Substitutions in an antibody Fv against a Rhodocyclaceae restriction endonuclease type IV Mrr domain-containing protein

Target sequence: MLQDVERVWVVQCKSTGHFLSAELHMVRSLRLAGRAPDLECAIETGRIHFDQDFEVFSFFEPPDRVESVSHAKHF

Starting Fv, with VH and VL each numbered sequentially: VH: QVQLVQSGAEVKKPGSSVKVSCKASGYTFTTGSINWVRQAPGQGLEWMGWIRIYYGKTYYNPKFKGRVTITADKSTSTAYMELSSLRSEDTAVYYCARYYSLSAGYYWGQGTTVTVSS VL: DIVMTQSPDSLAVSLGERATINCRSSQSLLNRYGFYFLEWYQQKPGQPPKLLIYKVSNRASGVPDRFSGSGSGTDFTLTISSLQAEDVAVYYCFHTSSKTYTFGGGTKVEIK

Structure prediction before any mutation:
């Protein structure tokens, strides 16, 4: 049975491989990475915090309302 | 409210070094970068390099062949650019800049004039 | 290394007339996300540069409608549809598409 999923975007520092959390901390785990709702938000966040030393990518995950799934915070 | 205040003008002899400071206020200094850009009299803008403050990671324009060193002091919210082995061609106004947003671009310091003459 | 070439080096335009500035990169500026980190800056004497256009065609905050940008690949254009006296300045294209950020050589715009 398929659940609803949403596309989320994360920001990763290219040179270190660390992610930016919603609290603006550098974290090693994708699970803790801040989620952005779209490409533009992710790009602006990356530019502000890393200049051009970042990449963004997306994946699908269940929405926050799914009680059985723990999610990282959104930006 | 974001403000970048640079150190004062300098007159230097060829072969010496100059270190320009850029003190930041009005934002969380450690969560971004400082870029350095220069402009010789009557010439265009030239990007020199940047530092990402949190990790101290730097990137440099290879034109300068290691003559530029960019550093930061988190405790004073101040970035520095040191240019060594100065030549007369290094006479320019030196700017620091911090990226703010896509639609607003950079906040710029007021510029620091460095004159290299015998 | 990406070289940015602007033309013309200088341009004299009558008040109210159109000014067109071109910028060419030595290689495509298209990024993996399908857009361009290509910007246009205005600089007046004794001042730092001011952002006019970002991502090729988006006007920065507070920039008048007479400024517009276009282009793709390696060819980009800044247009001032009706030149005003306060538009006398030097204009630069700028990219952040690689490890080295590069300004174009600049275009000086004057009143004819």
């Amino acid at each position: 049975m398929l659940q609803d999923v949403e596309r989320v975007w994360v920001v990763q520092c290219k040179s270190t491989g660390h992610f930016l959390s919603a609290e603006l901390h550098m974290v090693r785990s994708l699970r803790l990475a801040g989620r952005a709702p779209d490409l533009e938000c992710a790009i602006e966040t990356g530019r502000i915090h890393f200049d051009q030393d970042f990449e963004v990518f997306s994946f699908f995950e269940p929405p926050d309302r799914v009680e059985s799934v723990s999610h990282a915070k959104h930006f | 409210q974001v403000q970048l205040v640079q150190s004062g003008a300098e007159v230097k002899k060829p072969g010496s070094s100059v270190k320009v400071s850029c003190k930041a206020s009005g934002y969380t200094f450690t969560t971004g970068s400082i870029n350095w850009v220069r402009q010789a009299p009557g010439q265009g803008l030239e990007w020199m390099g940047w530092i990402r403050i949190y990790y101290g990671k730097t990137y440099y324009n290879p034109k300068f062949k290691g003559r530029v060193t960019i550093t930061a002091d988190k405790s004073t919210s101040t970035a520095y650019m040191e240019l060594s082995s100065l030549r007369s061609e290094d006479t320019a106004v030196y700017y620091c800049a911090r990226y703010y947003s896509l639609s607003a671009g950079y906040y710029w310091g007021q510029g620091t004039t460095v004159t290299v003459s015998s | 290394d990406i070289v940015m070439t602007q033309s013309p080096d200088s341009l004299a335009v009558s008040l109210g007339e159109r000014a067109t500035i071109n910028c060419r990169s030595s290689q495509s500026l298209l990024n993996r996300y399908g857009f361009y980190f290509l910007e246009w800056y205005q600089q007046k004497p004794g001042q730092p540069p001011k952002l006019l256009i970002y991502k090729v065609s988006n006007r920065a905050s507070g920039v008048p409608d007479r400024f517009s940008g276009s282009g793709s690949g390696t060819d980009f254009t800044l247009t001032i549809s009706s030149l005003q006296a306060e538009d006398v300045a030097v204009y630069y294209c700028f990219h952040t598409s690689s490890k080295t950020y590069t300004f174009g050589g600049g275009t000086k715009v004057e009143i004819k």

All structures and outcomes here come from computational prediction, not measurement, and real binding may differ.

1. VH Trp50, in CDR-H2, rests against Asp51 in a loop of the target. Is the VH Trp50→Tyr version predicted to bind better than the starting design? Yes, it is, and it becomes the working design. Tyrosine keeps the contact, and VH Arg52 now also lies against Asp51, although VH Thr31 loses a backbone hydrogen bond to the target's His49 and VL Thr96 loosens its hold on the target's Gln52. The smaller ring may let its neighbours settle more closely around the aspartate.

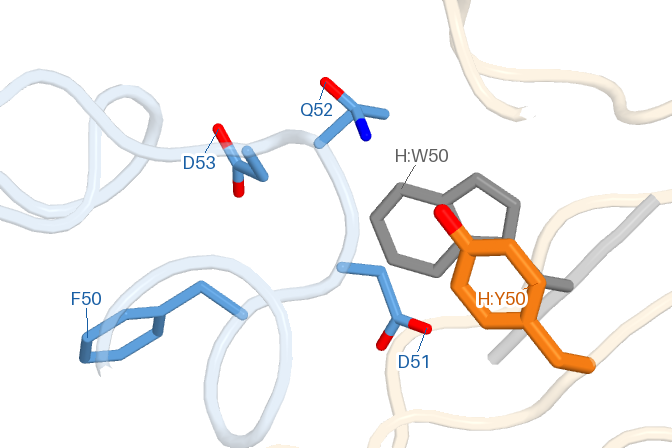
VH Trp50→Tyr near the target's Phe50, Asp51, Gln52 and Asp53, with the old side chain gray, the new one orange and target residues blue. Dashes in these pictures mark polar contacts in a single prediction; the description keeps to bonds found in a majority of the models.

2. VL Tyr101, in CDR-L3, lies against the target's Gln52. Is the VL Tyr101→Gly variant expected to be worse at binding than the working design? Yes, far worse. The model cannot place it reliably on the target. Glycine removes the whole side chain and makes the backbone more flexible, which probably leaves the target's loop without support.

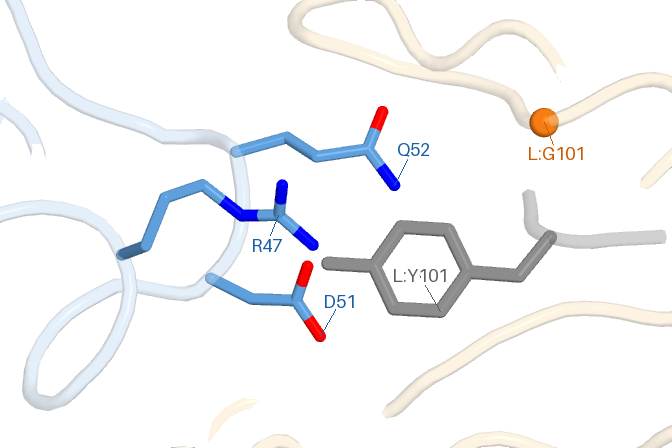
VL Tyr101→Gly with the target's Arg47, Asp51 and Gln52.

3. VH Tyr99, in CDR-H3, sits against Arg47 and Ile48 on the target's helix. Does predicted binding rise after VH Tyr99→Arg? No, it falls sharply, and no dependable binding arrangement emerges. The substitution trades a flat ring for a flexible, positive side chain, a likely mismatch beside another arginine and a hydrophobic isoleucine.

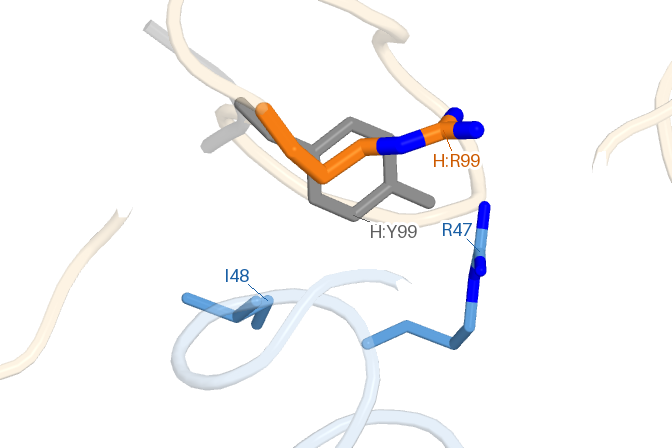
VH Tyr99→Arg with the target's Arg47 and Ile48.

4. With VH Tyr99→Gln replacing that same ring against the target's Arg47 and Ile48, would the modelled complex be more or less stable? Much less stable. Glutamine reaches Ile48 but not Arg47. VH Leu102 moves against Arg47 and loses its backbone hydrogen bond to the target's Glu44, while VH Arg52 parts from the target's Asp51. Since a neutral side chain also fares badly, charge alone seems not to explain round 3.

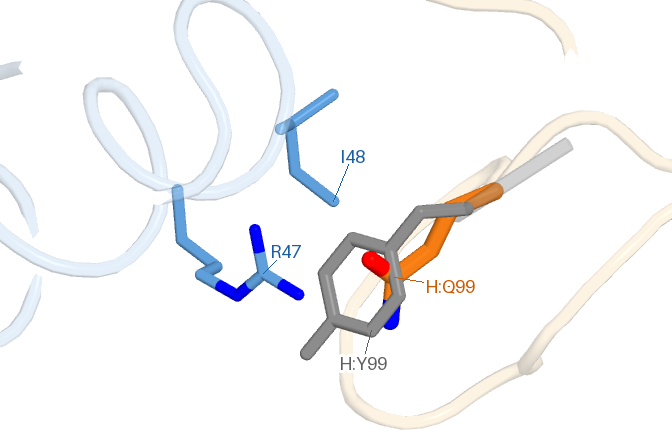
VH Tyr99→Gln with the target's Arg47 and Ile48.

5. VH Tyr99→Thr puts a short, branched side chain at this contact with the target's Arg47 and Ile48. Is this version a better predicted binder than the working design? No, it is a much poorer one, and its position on the target is uncertain. Threonine has a hydroxyl, but probably lacks the reach and surface to stand in for tyrosine.

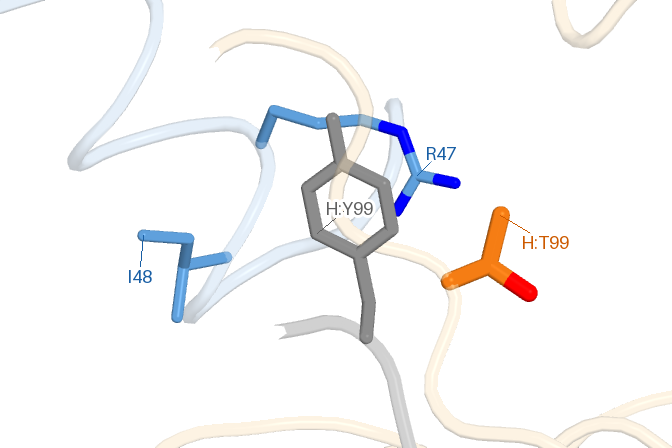
VH Tyr99→Thr, overlaid on the working design's pose, with the target's Arg47 and Ile48.

6. VL Ser98, in CDR-L3, only grazes the target's Gln52. Is the VL Ser98→Glu variant predicted to bind worse? No, the two are comparable, and the working design keeps serine. Glutamate makes the same marginal contact. This position appears to lie at the rim, where a longer, charged side chain can face solvent at little cost or benefit.

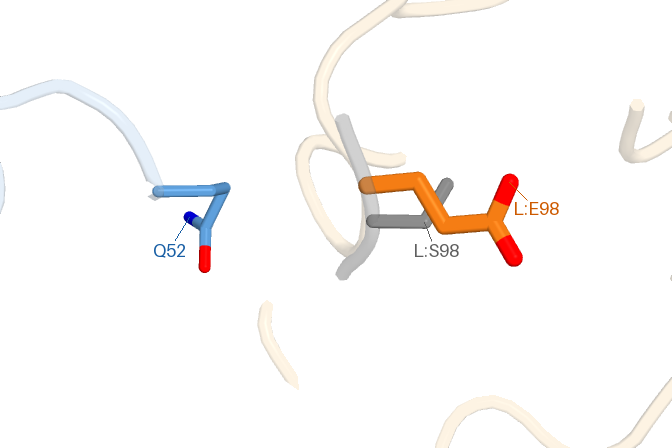
VL Ser98→Glu with the target's Gln52.

7. VL Tyr101→Arg replaces the CDR-L3 ring that leans on the target's Gln52. Does computed binding rise? No, it drops steeply. Arginine keeps that contact and forms a salt bridge with the target's Asp51, and VL Thr96 gains a hydrogen bond to Gln52. However, VL Thr96 loses touch with the target's Arg47, and VH Thr31 with its Leu24. These contacts do not readily explain so large a fall, but together with round 2 the result suggests that the ring's shape matters more than a charge pair.

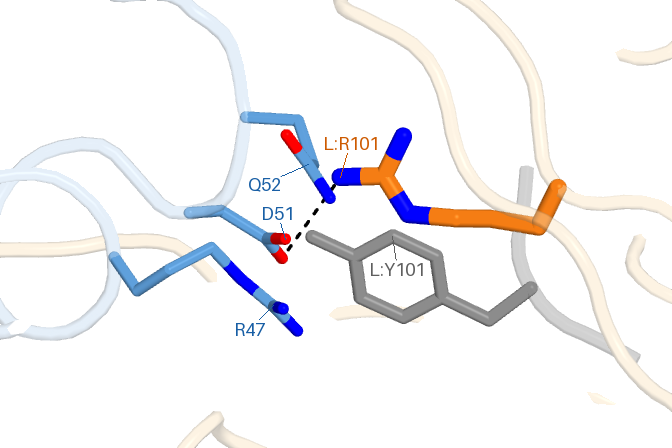
VL Tyr101→Arg with the target's Arg47, Asp51 and Gln52.

8. VL Tyr33, in CDR-L1, touches the target's Ile43 and Val56 and hydrogen-bonds to the Val56 backbone. Would VL Tyr33→Asn make the predicted complex more or less stable? Less stable. Asparagine touches the target's Leu39 instead, and small gains elsewhere, such as VL Phe35 also meeting Leu39, do not compensate. It is probably too short and polar to cover the hydrophobic patch between helix and strand while also reaching the backbone.

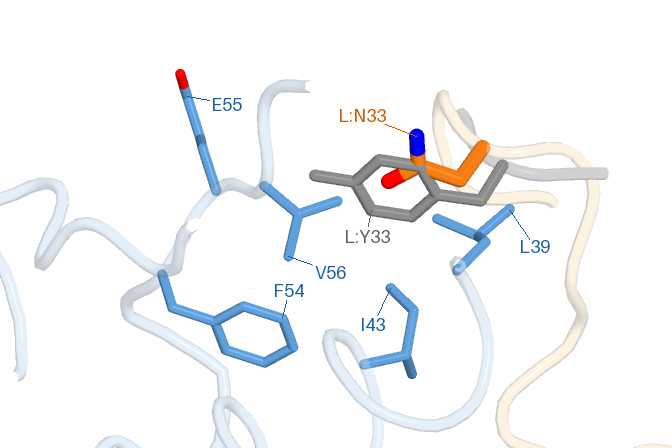
VL Tyr33→Asn with the target's Leu39, Ile43, Phe54, Glu55 and Val56.

9. VL Phe37, also in CDR-L1, rests on the target's Ile43. Is the VL Phe37→Arg version expected to bind better than the working design? No, much more poorly, and the model finds no trustworthy placement for it. A charged group probably suits this hydrophobic contact badly, especially with the target's Arg47 one helical turn away.

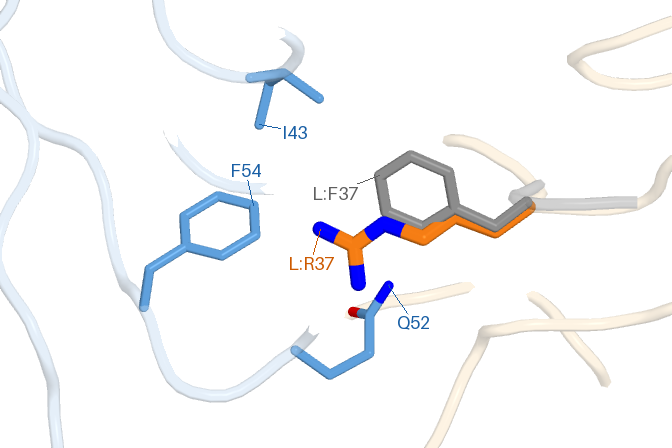
VL Phe37→Arg, overlaid on the working design's pose, with the target's Ile43, Gln52 and Phe54.

10. VH Ser33, in CDR-H1, hydrogen-bonds to the target's Asp51. Is the VH Ser33→Arg variant a worse binder in the prediction? Yes, by a wide margin, and how it would sit on the target is unresolved. Opposite charges can attract, but a space that fits serine probably cannot hold so long a side chain.

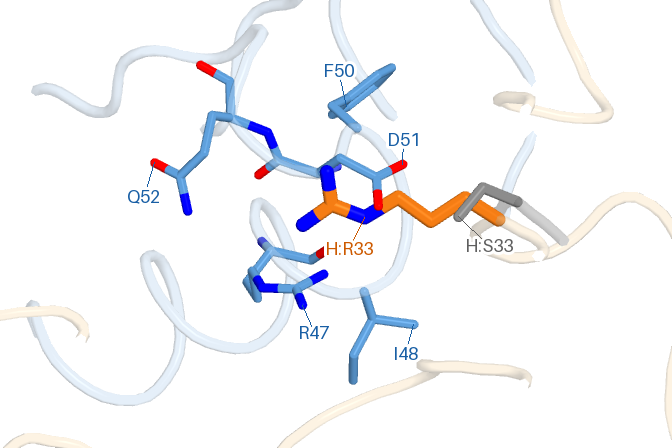
VH Ser33→Arg, overlaid on the working design's pose, with the target's Arg47, Ile48, Phe50, Asp51 and Gln52.

11. VH Ser101, in CDR-H3, lightly brushes the target's Glu44 and Ile48. Does modelled binding rise after VH Ser101→Pro? No, it falls a long way, leaving no reliable picture of the complex. Such faint contacts cannot account for this. Proline restricts the backbone and removes its amide hydrogen, so it may distort the loop that presents VH Tyr99 and Leu102 to the helix.

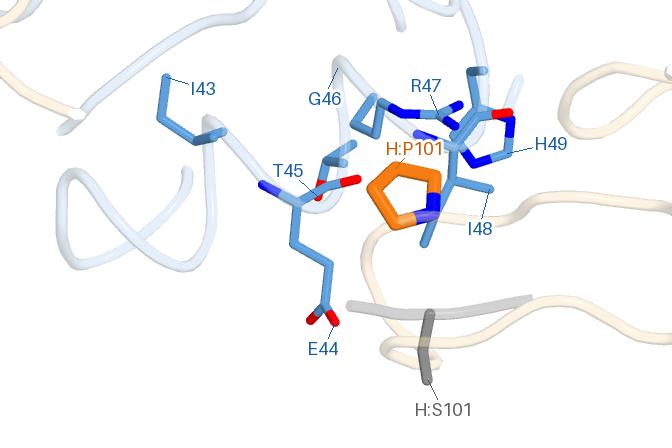
VH Ser101→Pro, overlaid on the working design's pose, with the target's helix from Ile43 to His49.

12. VH Tyr99→Phe removes just the hydroxyl from the ring lying on the target's Arg47 and Ile48. Would the computed complex be more or less stable? Far less stable, with no convincing docked arrangement. The contacts do not explain this, as the tyrosine shows no hydrogen bond to the target. Its hydroxyl may help organize the binder itself. With rounds 3 to 5, this suggests that ring and hydroxyl are needed together.

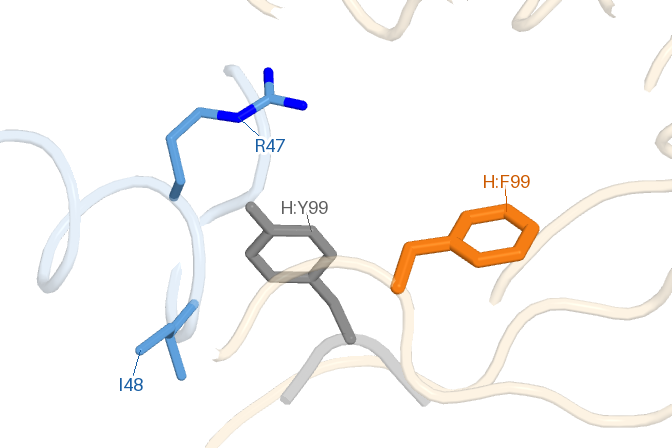
VH Tyr99→Phe with the target's Arg47 and Ile48.

13. VH Tyr106, in CDR-H3, hydrogen-bonds to the target's Arg47. Is the VH Tyr106→Met version a better predicted binder? No, it is far poorer, and the model cannot settle where it binds. Methionine has neither the hydroxyl nor the rigid ring, so it likely fails to hold the arginine and may also support the loop less well.

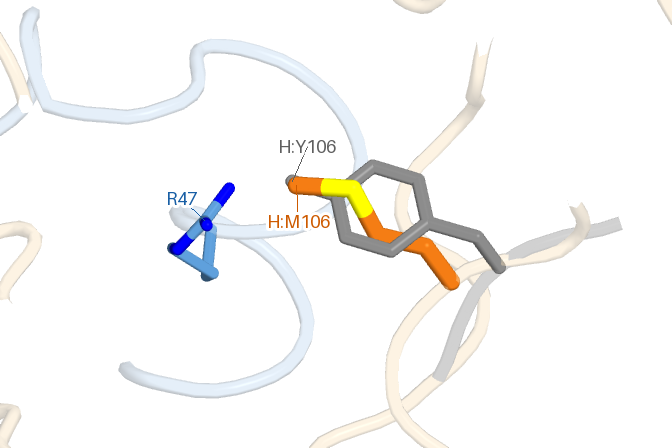
VH Tyr106→Met with the target's Arg47.

14. VL Phe37→Trp changes the CDR-L1 ring that rests on the target's Ile43. Is this variant predicted to be worse at binding than the working design? No, it is better, and the substitution is carried forward alongside VH Trp50→Tyr. Tryptophan keeps Ile43, extends to the target's Arg47 and Gln52, and hydrogen-bonds to Gln52. VH Thr28 also meets the target's Leu24, and VL Tyr101 its Asp51. Unlike arginine, the indole offers a broad, uncharged face along with its hydrogen-bond donor, which plausibly lets it span helix and loop.

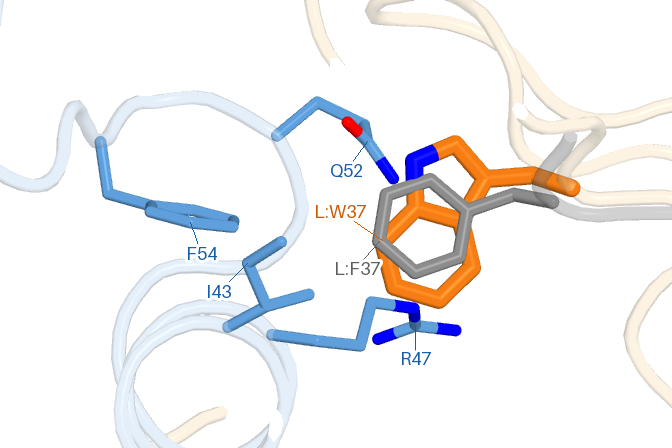
VL Phe37→Trp with the target's Ile43, Arg47, Gln52 and Phe54.

15. VL Thr96, in CDR-L3, touches the target's Arg47 and makes a backbone hydrogen bond with its Gln52. Does expected binding rise after VL Thr96→Trp? No, it falls heavily. Tryptophan touches Arg47 and the target's Phe54, but the bond to Gln52 disappears. VH Asn35 and Tyr59 gain hydrogen bonds to the target's Asp51 and Asp53 respectively, while VH Thr28 and Thr31 let go of its Leu24, and VH Thr31 of its His49. Changes this widespread suggest that the bulk shifts the whole Fv.

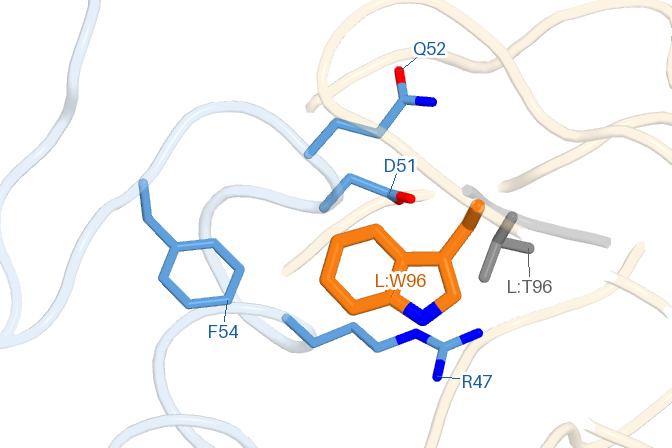
VL Thr96→Trp with the target's Arg47, Asp51, Gln52 and Phe54.

16. VL Arg32, in CDR-L1, forms a salt bridge with Glu55 on a target strand. With VL Arg32→Val, would the modelled complex be more or less stable? Less stable. Valine makes no lasting contact with the target, and VL Thr96 loses its contact with the target's Arg47. Added VH contacts with the target's Asp51 and Asp53 do not offset this, so the lost charge pair is the likely cause.

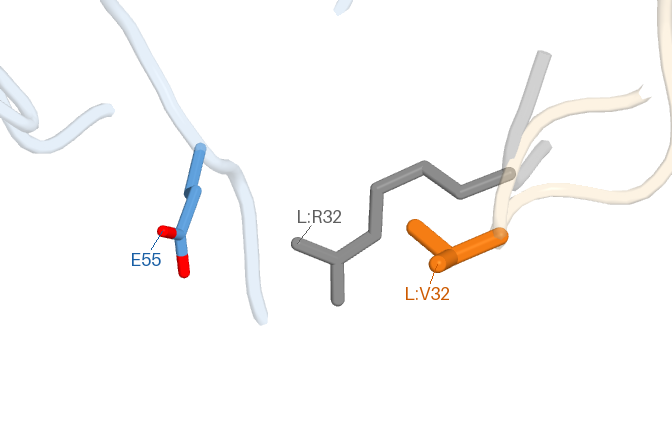
VL Arg32→Val with the target's Glu55.

17. VH Tyr100, in CDR-H3, makes only glancing contact with the target's Ile48. Is the VH Tyr100→Ser version predicted to bind better than the working design? No, far more poorly. Serine has no consistent target contact, and VH Leu102 loses its backbone hydrogen bond to the target's Glu44, though new hydrogen bonds form elsewhere to its Asp51 and Asp53. The ring may matter mainly by bracing CDR-H3.

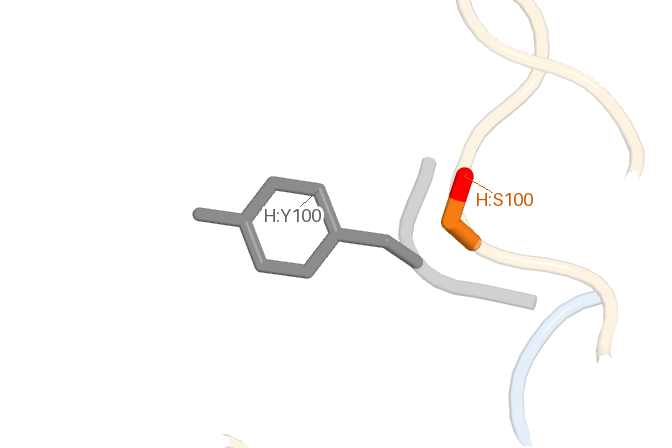
VH Tyr100→Ser, with no target residue near enough to be drawn.

18. VH Ser33→Asp replaces the hydroxyl that hydrogen-bonds to the target's Asp51. Is this variant worse at binding in the prediction? Yes, it is worse, and the working design stands. The hydrogen bond gives way to two negative charges close together. Their repulsion probably outweighs the new contacts of VH Arg52 with the target's Phe50 backbone and of VH Tyr55 with its Thr16 and His18. With round 10, this points to a small, neutral donor here.

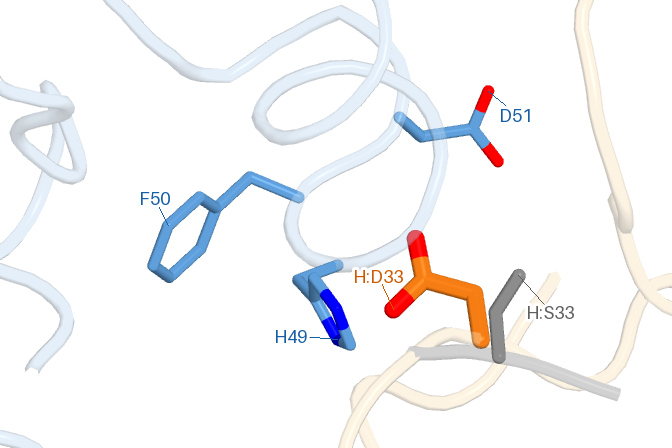
VH Ser33→Asp with the target's His49, Phe50 and Asp51.

The best design overall carries VH Trp50→Tyr and VL Phe37→Trp. It is predicted to bind far better than the starting design, with moderate confidence in the modelled interface.

Final sequence: VH: QVQLVQSGAEVKKPGSSVKVSCKASGYTFTTGSINWVRQAPGQGLEWMGYIRIYYGKTYYNPKFKGRVTITADKSTSTAYMELSSLRSEDTAVYYCARYYSLSAGYYWGQGTTVTVSS VL: DIVMTQSPDSLAVSLGERATINCRSSQSLLNRYGFYWLEWYQQKPGQPPKLLIYKVSNRASGVPDRFSGSGSGTDFTLTISSLQAEDVAVYYCFHTSSKTYTFGGGTKVEIK

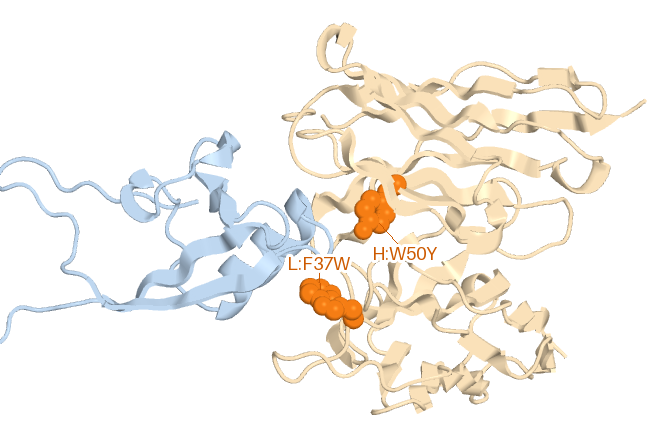
The whole final complex, with the target pale blue, the binder pale orange and the side chains changed from the start as orange spheres.

Against this target, the predictions favor aromatic side chains along the helix bearing Ile43, Arg47 and Ile48: tyrosine at VH 99, VH 106 and VL 33, and tryptophan at VL 37, where it also reaches the target's Gln52. Around the target's Asp51 and Gln52 loop, they favor tyrosine at VH 50 and VL 101, a small hydrogen-bond donor at VH 33, and compact threonine at VL 96. Positive charge suits VL 32, opposite the target's Glu55. The modelled interface also pairs VH Arg52 with the target's Asp53, VL Lys55 with its Glu40, and VH Tyr54 and Tyr55 with its Met26, though these positions are untested.

The predictions argue against swapping interface rings for small or flexible side chains, adding either charge beside the target's Asp51, or crowding VL 96. They also favor keeping VH Tyr100 and avoiding proline at VH 101, despite how little either position touches the target. Of the positions tried, only VL 98 appears indifferent to its substitution.